The target is a Type II toxin-antitoxin system PemK/MazF family toxin from Bacillota.

Target sequence: MPSQTYQSNRDFFDNRSFSFGQVWKLDDSEIVIPQTDHLQTRIIHEERWVVVISNNSENYHPLCPIVTVSPLSTRVDLKKMYDLELDKANDNVKENCLLQLKLAQPILKKELYDLKGEISDDKKVELQVLLESFFGLFDEEESC

Starting minibinder sequence: MSLKEQLEEAERELERARQNFRRVMAEAEAAGGKDAERDARLIRRATRRYRRAALQVLRVEMRM

Here is the predicted structure of the unmutated complex.
């Protein structure tokens, strides 16, 4: 008989190093894709590659159990606004793919495994621009 | 100019700004900190151009 599990932040402690732009894997069942999940048309794979997009002050905190991630998709032919192209040569990804920023979601740090590295410095710059734009944080006067 | 042509021009500038940023970062690394203040100025300028180019692509895409 399983015993009752108590709830505390200690149960989610993780002292591994998480940082912005890191590429990790997790079980694909942990990722929510609202439209295809709702329609029950999604094929769940064994794994999904993701990129950490949360702020490092949260990422580094060992008692914060969550990072925010965006999943990767190899369907580069389906690129939408706010998708960021990543390439195998520079970004520590398995294949050329899209970082799907609009699918940004919280994931427990403990669910991440197999750190692959970080996206390149140039892609971090582009990702930051996408984040600012997606959340409406850019200053229109800077376009001058 | 059409929105398609505007997007193509914005994408060309984005690629130029990305390559310039990569070059400036690589030159700063190769310099090993010999003139860190100059490297920082060049990196800031390359970053500003790159950010502006990336944002311009998004702005044109929003109009399509």
């Amino acid at each position: 008989m399983p015993s009752q599990t108590y709830q505390s932040n200690r149960d989610f402690f993780d002292n591994r190093s998480f940082s912005f732009g890191q590429v990790w894997k997790l079980d694909d069942s942990e990722i929510v894709i609202p439209q295809t999940d709702h329609l029950q048309t999604r094929i769940i794979h064994e794994e999904r590659w993701v990129v950490v997009i949360s702020n490092n002050s949260e990422n580094y905190h060992p008692l914060c159990p969550i990072v925010t991630v965006s999943p990767l998709s190899t369907r580069v032919d389906l690129k939408k606004m706010y998708d960021l192209e990543l390439d195998k040569a520079n970004d520590n990804v398995k294949e050329n793919c899209l970082l799907q920023l609009k699918l940004a979601q919280p994931i427990l740090k403990k669910e991440l495994y197999d750190l692959k590295g970080e996206i390149s410095d140039d892609k971090k710059v582009e990702l930051q621009v996408l984040l600012e734009s997606f959340f409406g944080l850019f200053d229109e006067e800077e376009s001058c | 100019m059409s929105l398609k042509e505007q997007l193509e021009e914005a994408e060309r500038e984005l690629e130029r700004a990305r390559q310039n940023f990569r070059r400036v970062m690589a030159e700063a690394e190769a310099a090993g900190g010999k003139d860190a203040e100059r490297d920082a100025r060049l990196i800031r300028r390359a970053t500003r151009r790159y950010r502006r180019a990336a944002l311009q692509v998004l702005r044109v895409e929003m109009r399509m």

Nothing here is measured: the structures are predicted, and each effect on binding is a computational judgement drawn from how a model rates the interface.

The first mutant carries A54T, in helix 2 of the binder, and the model finds it more likely to bind than the starting design. A54 touches only target V129, whereas T54 rests against both V129 and E126. The somewhat larger, branched side chain probably fills space along the target helix that a methyl group leaves open. This mutant becomes the baseline.

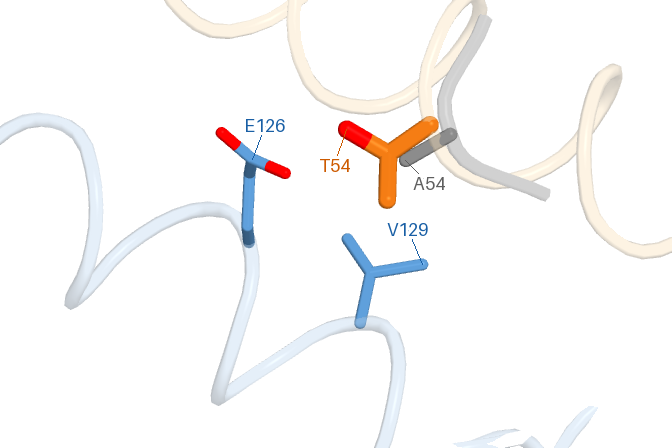
A54T beside target E126 and V129, with the old side chain in gray, the new one in orange and target residues in blue. Throughout, dashed lines are the polar contacts of just the one model drawn; the description keeps to bonds found in a majority of the models.

R51T, a turn earlier in the same helix, makes predicted binding far less likely. In the baseline, R51 lies over target V129 and forms a salt bridge with E132. With threonine the model cannot place the binder reliably, so the new contacts are unknown, but a short, neutral side chain would be a poor substitute for the reach and charge of arginine. R51 stays.

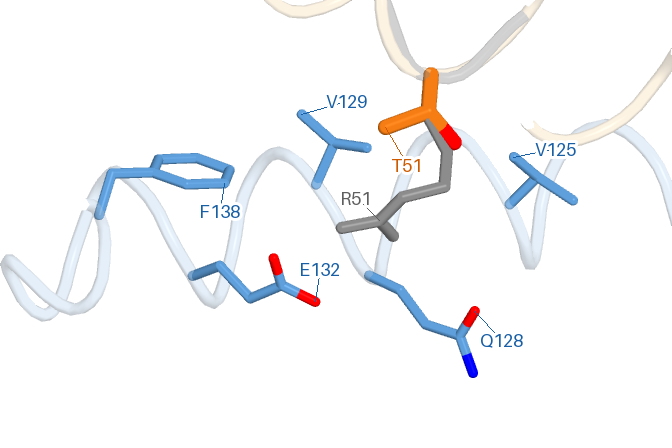
R51T overlaid on the baseline pose, near target V129, E132 and F138.

In helix 1, the substitution R18F leaves the binder much less likely to bind, by the model. R18 touches target D122 and pairs with the carboxylate of E126, while the mutant has no dependable docking position. A phenyl ring offers these acidic residues no countercharge, which may account for the loss. The baseline keeps its arginine.

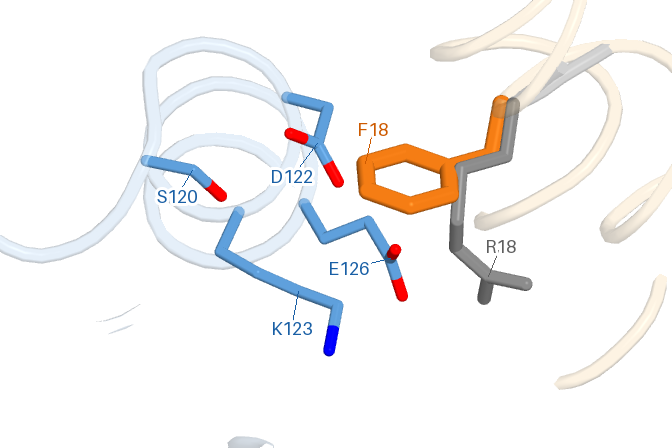
R18F superimposed on the baseline pose, with target D122, K123 and E126.

The model rates E61L, near the end of helix 2, as far less likely to bind. E61 only grazes target M81, and leucine might seem the better partner for a methionine, yet the predicted arrangement of the complex becomes uncertain. So marginal a contact does not explain so large an effect, and the substitution is dropped.

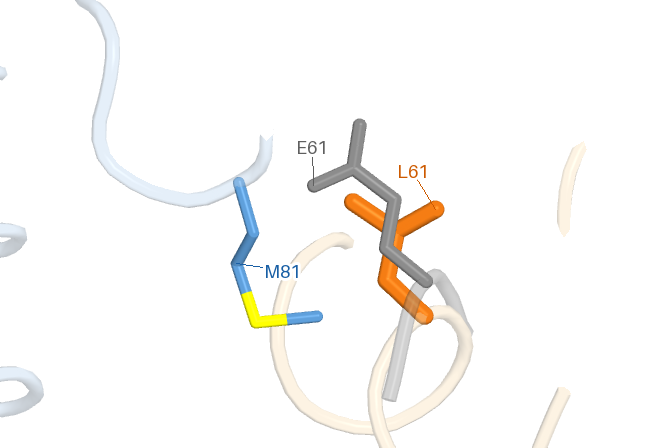
E61L next to target M81.

With E61A at the same position, binding is again predicted to be much less likely. Here the contacts can be read: A61 sits against target M81, binder M62 gains a contact with target Y82, and binder M25 loses one with target D121. These small shifts give no clear cause. The glutamate may matter through overall charge or interactions within the binder, and it is retained.

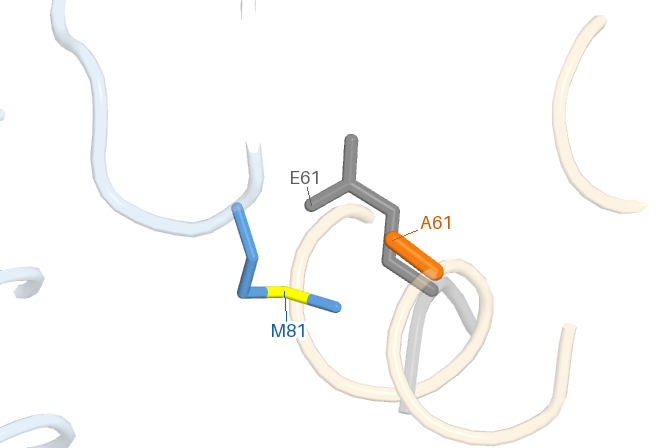
E61A and the neighbouring target residue M81.

A double mutant in helix 2, Y50H with R59V, is less likely to bind in the model's view. Y50 lies across target D122, V125 and E126, with hydrogen bonds to E126 and the backbone of D122. H50 preserves all of this except the backbone bond, and binder M25 loses touch with target D121. Neither arginine nor valine at position 59 has a consistent partner on the target. The two effects cannot be separated, and neither substitution is kept.

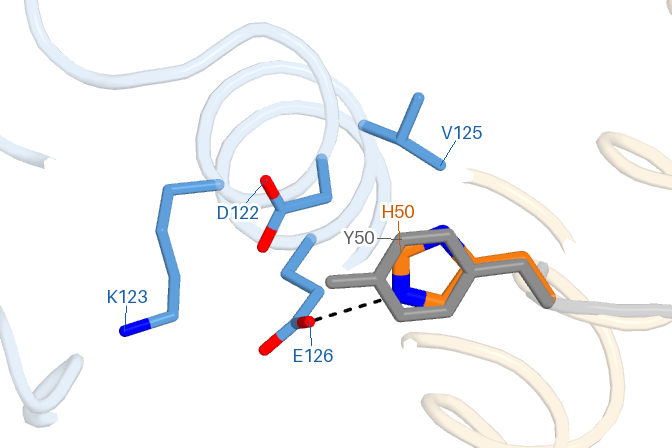
Y50H among target D122, K123, V125 and E126.

Combining F21I and M25K in helix 1 sharply lowers the predicted likelihood of binding. In the baseline, the F21 ring covers target D121, D122 and V125, and M25 leans on D121. The mutant yields no trustworthy pose. Isoleucine may be unable to replace the broad face of the ring, although this pair alone cannot show which substitution is responsible. The baseline is unchanged.

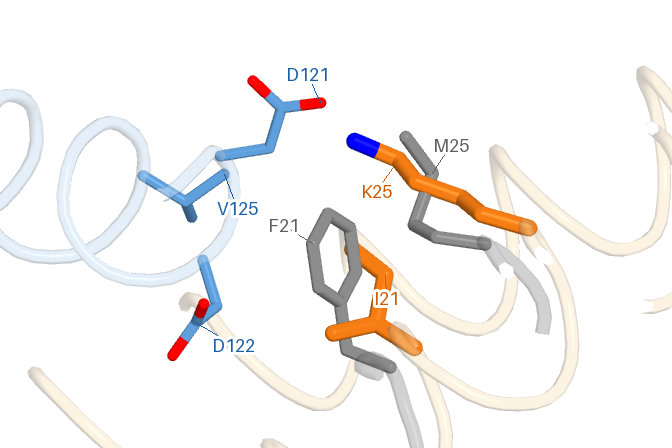
F21I and M25K facing target D121, D122 and V125.

K34R, in the binder's loop, together with Y50L, in helix 2, gives a mutant that the model considers more likely to bind. Position 34 makes no lasting contact with the target before or after. L50 gives up both hydrogen bonds of the tyrosine but still fits against target D122, V125 and E126. Around it, binder T47 now meets target V125 and binder R18 meets target K123, while binder M25 largely withdraws from target D121.

The tyrosine's hydrogen bonds thus appear dispensable. A compact aliphatic side chain may let the helices settle together better, though a contribution from K34R cannot be excluded. Both substitutions join A54T in the baseline.

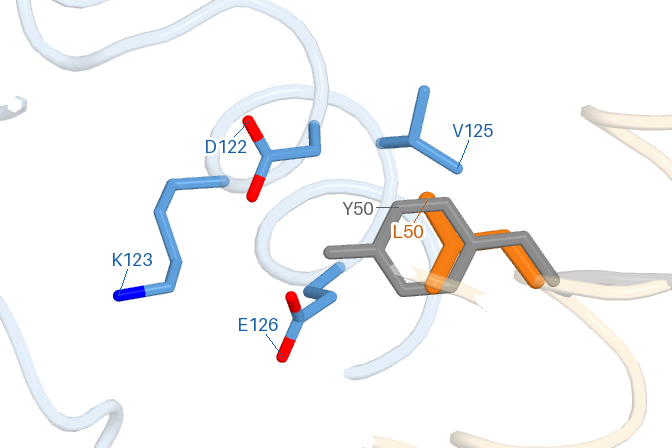
Y50L with target D122, K123, V125 and E126.

The charge reversal R18E in helix 1 is computed to make binding far less likely. R18 contacts target K123, despite their like charges, and forms a salt bridge with E126. Glutamate could in principle pair with K123, but it would also face E126, and the model finds no convincing placement for this mutant. Taken with R18F, the result suggests that the positive charge opposite E126 is what counts. R18 remains.

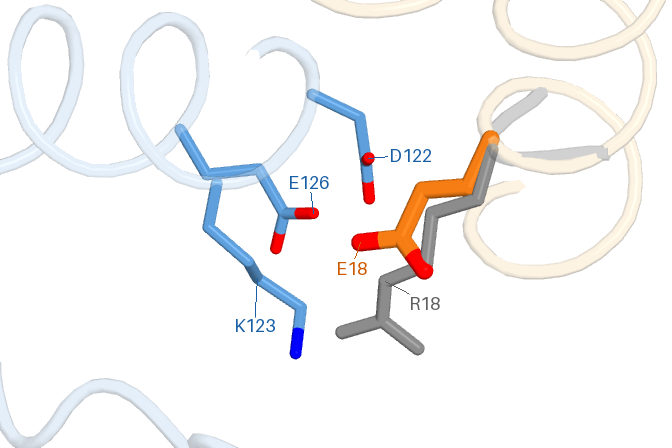
R18E laid over the baseline pose, beside target D122, K123 and E126.

L14F, one turn earlier in helix 1, is also much less likely to bind according to the model. L14 just brushes target E126, and with phenylalanine the binder's position is poorly defined. The ring might crowd the edge of the interface or disturb the binder's own packing, but the contacts do not settle the matter. Leucine is kept.

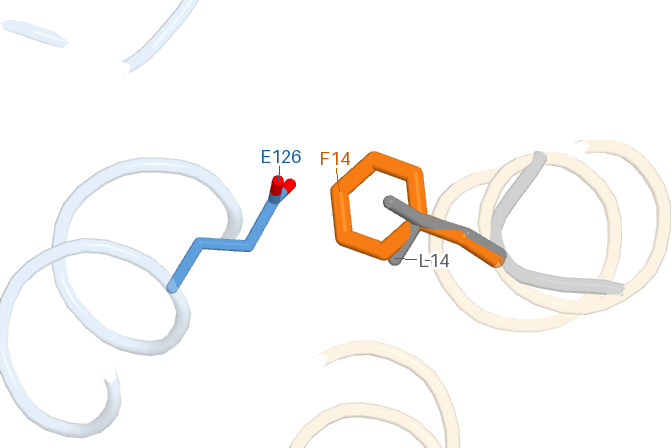
L14F placed on the baseline pose near target E126.

When F21Y in helix 1 is paired with L58Q in helix 2, predicted binding becomes far less likely. Y21 touches the same target residues as F21, namely D121, D122 and V125. Q58 maintains the leucine's contacts with target Y82 and L130 and adds a hydrogen bond to S133. Each substitution brings a polar group into a packed position, and the cost of stripping water from either could outweigh the new bond. Neither can be singled out, and both are discarded.

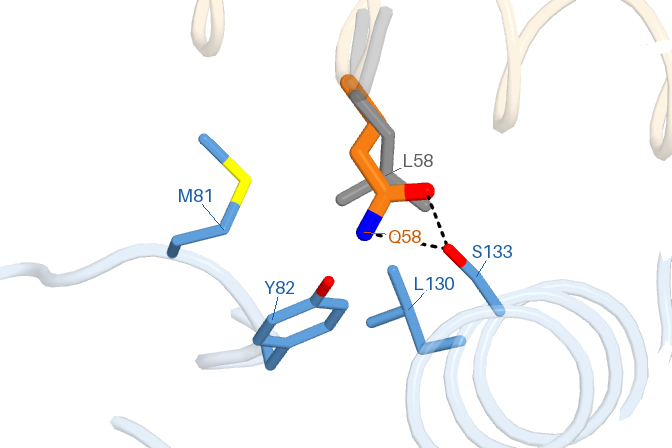
L58Q amid target M81, Y82, L130 and S133.

The single substitution L58A makes the binder less likely to bind, by the model. Where leucine nestles against target Y82 and L130, alanine only skims M81 and L130. Binder T54 picks up a contact with L130, apparently too little to make up for an underfilled hydrophobic patch. The baseline stands.

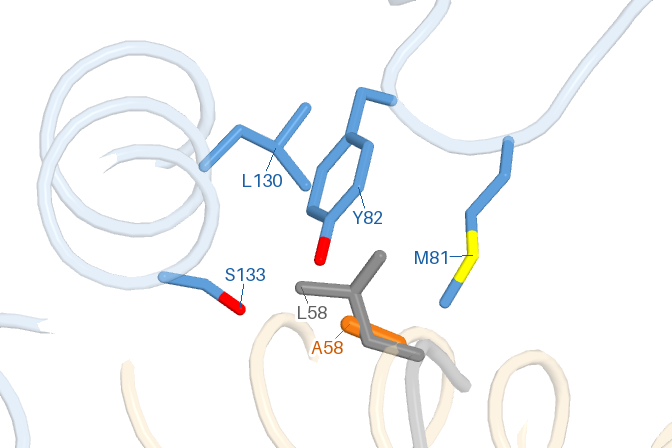
L58A opposite target M81, Y82, L130 and S133.

L58Y puts a larger side chain at the same site, and the model again judges binding less likely. Y58 reaches target M81, Y82 and S133 and hydrogen-bonds to Y82, but it no longer touches L130. The variants at this position together suggest that a nonpolar side chain sized to fit against Y82 and L130 is worth more than an added hydrogen bond. L58 is carried forward.

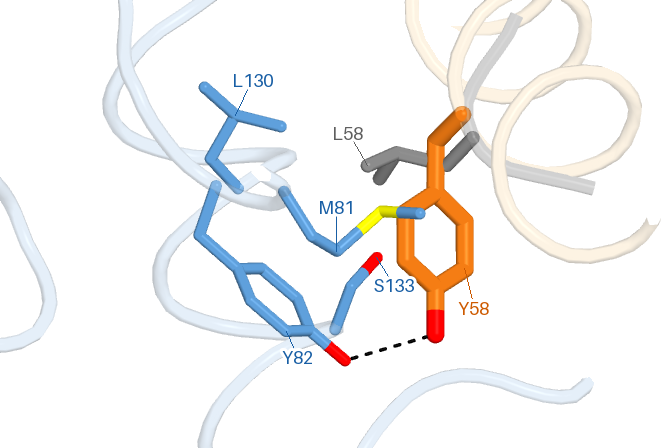
L58Y alongside target M81, Y82, L130 and S133.

Made on its own, M25K in helix 1 raises the predicted likelihood of binding. M25 has only a glancing contact with target D121, whereas K25 lies against that aspartate and forms a salt bridge with it. Lysine is flexible like methionine, and its complementary charge probably supplies the gain. The result also points to F21I as the harmful part of the earlier pair, although the baseline has since changed. K25 enters the baseline.

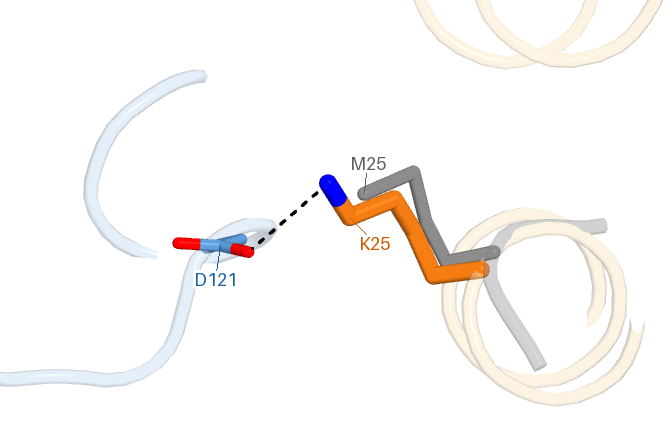
M25K across from target D121.

Two charge-conserving substitutions in helix 1, R22K and K25R, produce a mutant that is modelled as less likely to bind. R22 forms a salt bridge with target D122 while sitting close to the positive K123. K22 avoids that close approach and still touches D122, but the salt bridge is gone. R25 keeps both the contact and the salt bridge with target D121. The lost pairing at position 22 is the more plausible cause, though it is not tested alone. R22 and K25 stay.

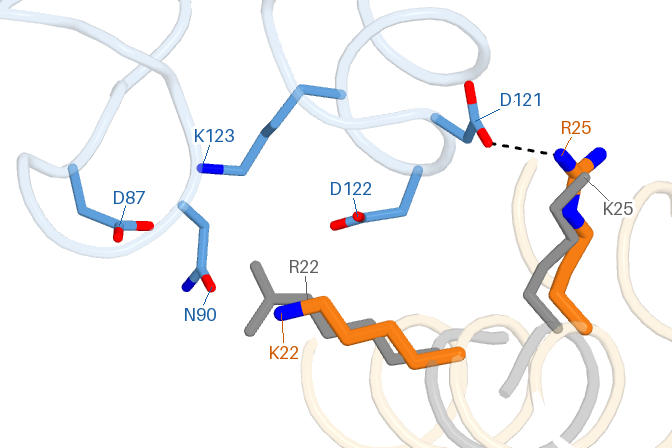
R22K and K25R near target D121, D122 and K123.

M62H, at the end of helix 2, leaves the predicted chance of binding about where it was. Histidine rests on target M81 as methionine does, and binder L58 gains a contact with M81 as well. This peripheral site seems to accept either side chain. With no clear gain, the baseline retains M62.

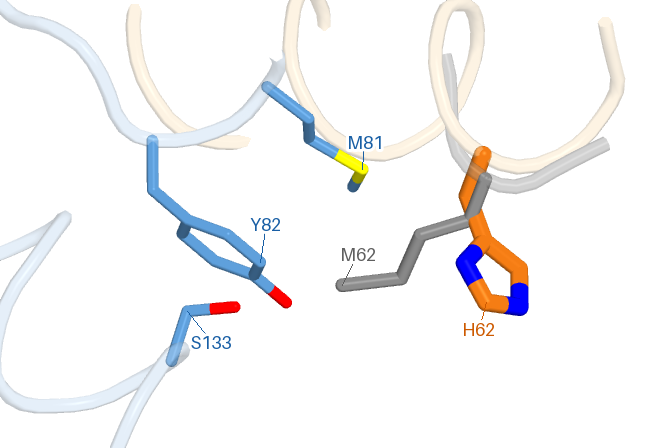
M62H beside target M81, Y82 and S133.

The best design overall carries M25K, K34R, Y50L and T54 from the original A54T substitution. By the model it is far more likely to bind than the starting design, and its interface is predicted with confidence.

Final sequence: MSLKEQLEEAERELERARQNFRRVKAEAEAAGGRDAERDARLIRRATRRLRRATLQVLRVEMRM

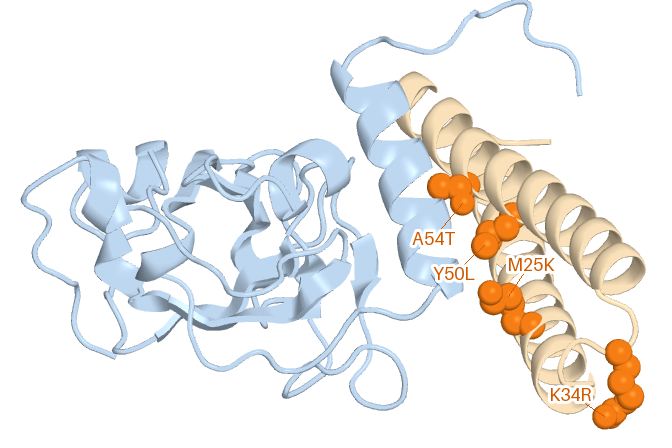
The whole final complex, with the target in pale blue, the binder in pale orange and the side chains that differ from the start as orange spheres.

The predictions favor a binder that meets the acidic residues of the target helix with long, positively charged side chains. Binder K25 pairs with target D121, R22 with D122, R18 with E126 and R51 with E132. Single substitutions support this pattern at positions 18, 25 and 51, while the preference for arginine at 22 is inferred from a double mutant.

Among these salt bridges, the model prefers close packing by side chains of suitable size. Binder F21 and L50 cover the target surface around D122 and V125, with binder T47 also against V125, and the small, branched T54 spans target E126 and V129. Farther along, the surface turns hydrophobic: binder L55 meets target F138, L58 meets Y82 and L130, and position 62 meets M81 about equally well as methionine or histidine.

The predictions argue against removing the positive charge at binder positions 18 or 51, shrinking L58, or putting an aromatic ring at 14 or 58. They also favor keeping F21, although its replacements are tested only in pairs, and E61, although its contacts do not reveal why. Extra hydrogen bonds are a poor guide here, since the predicted gains go with complementary charge and a good fit.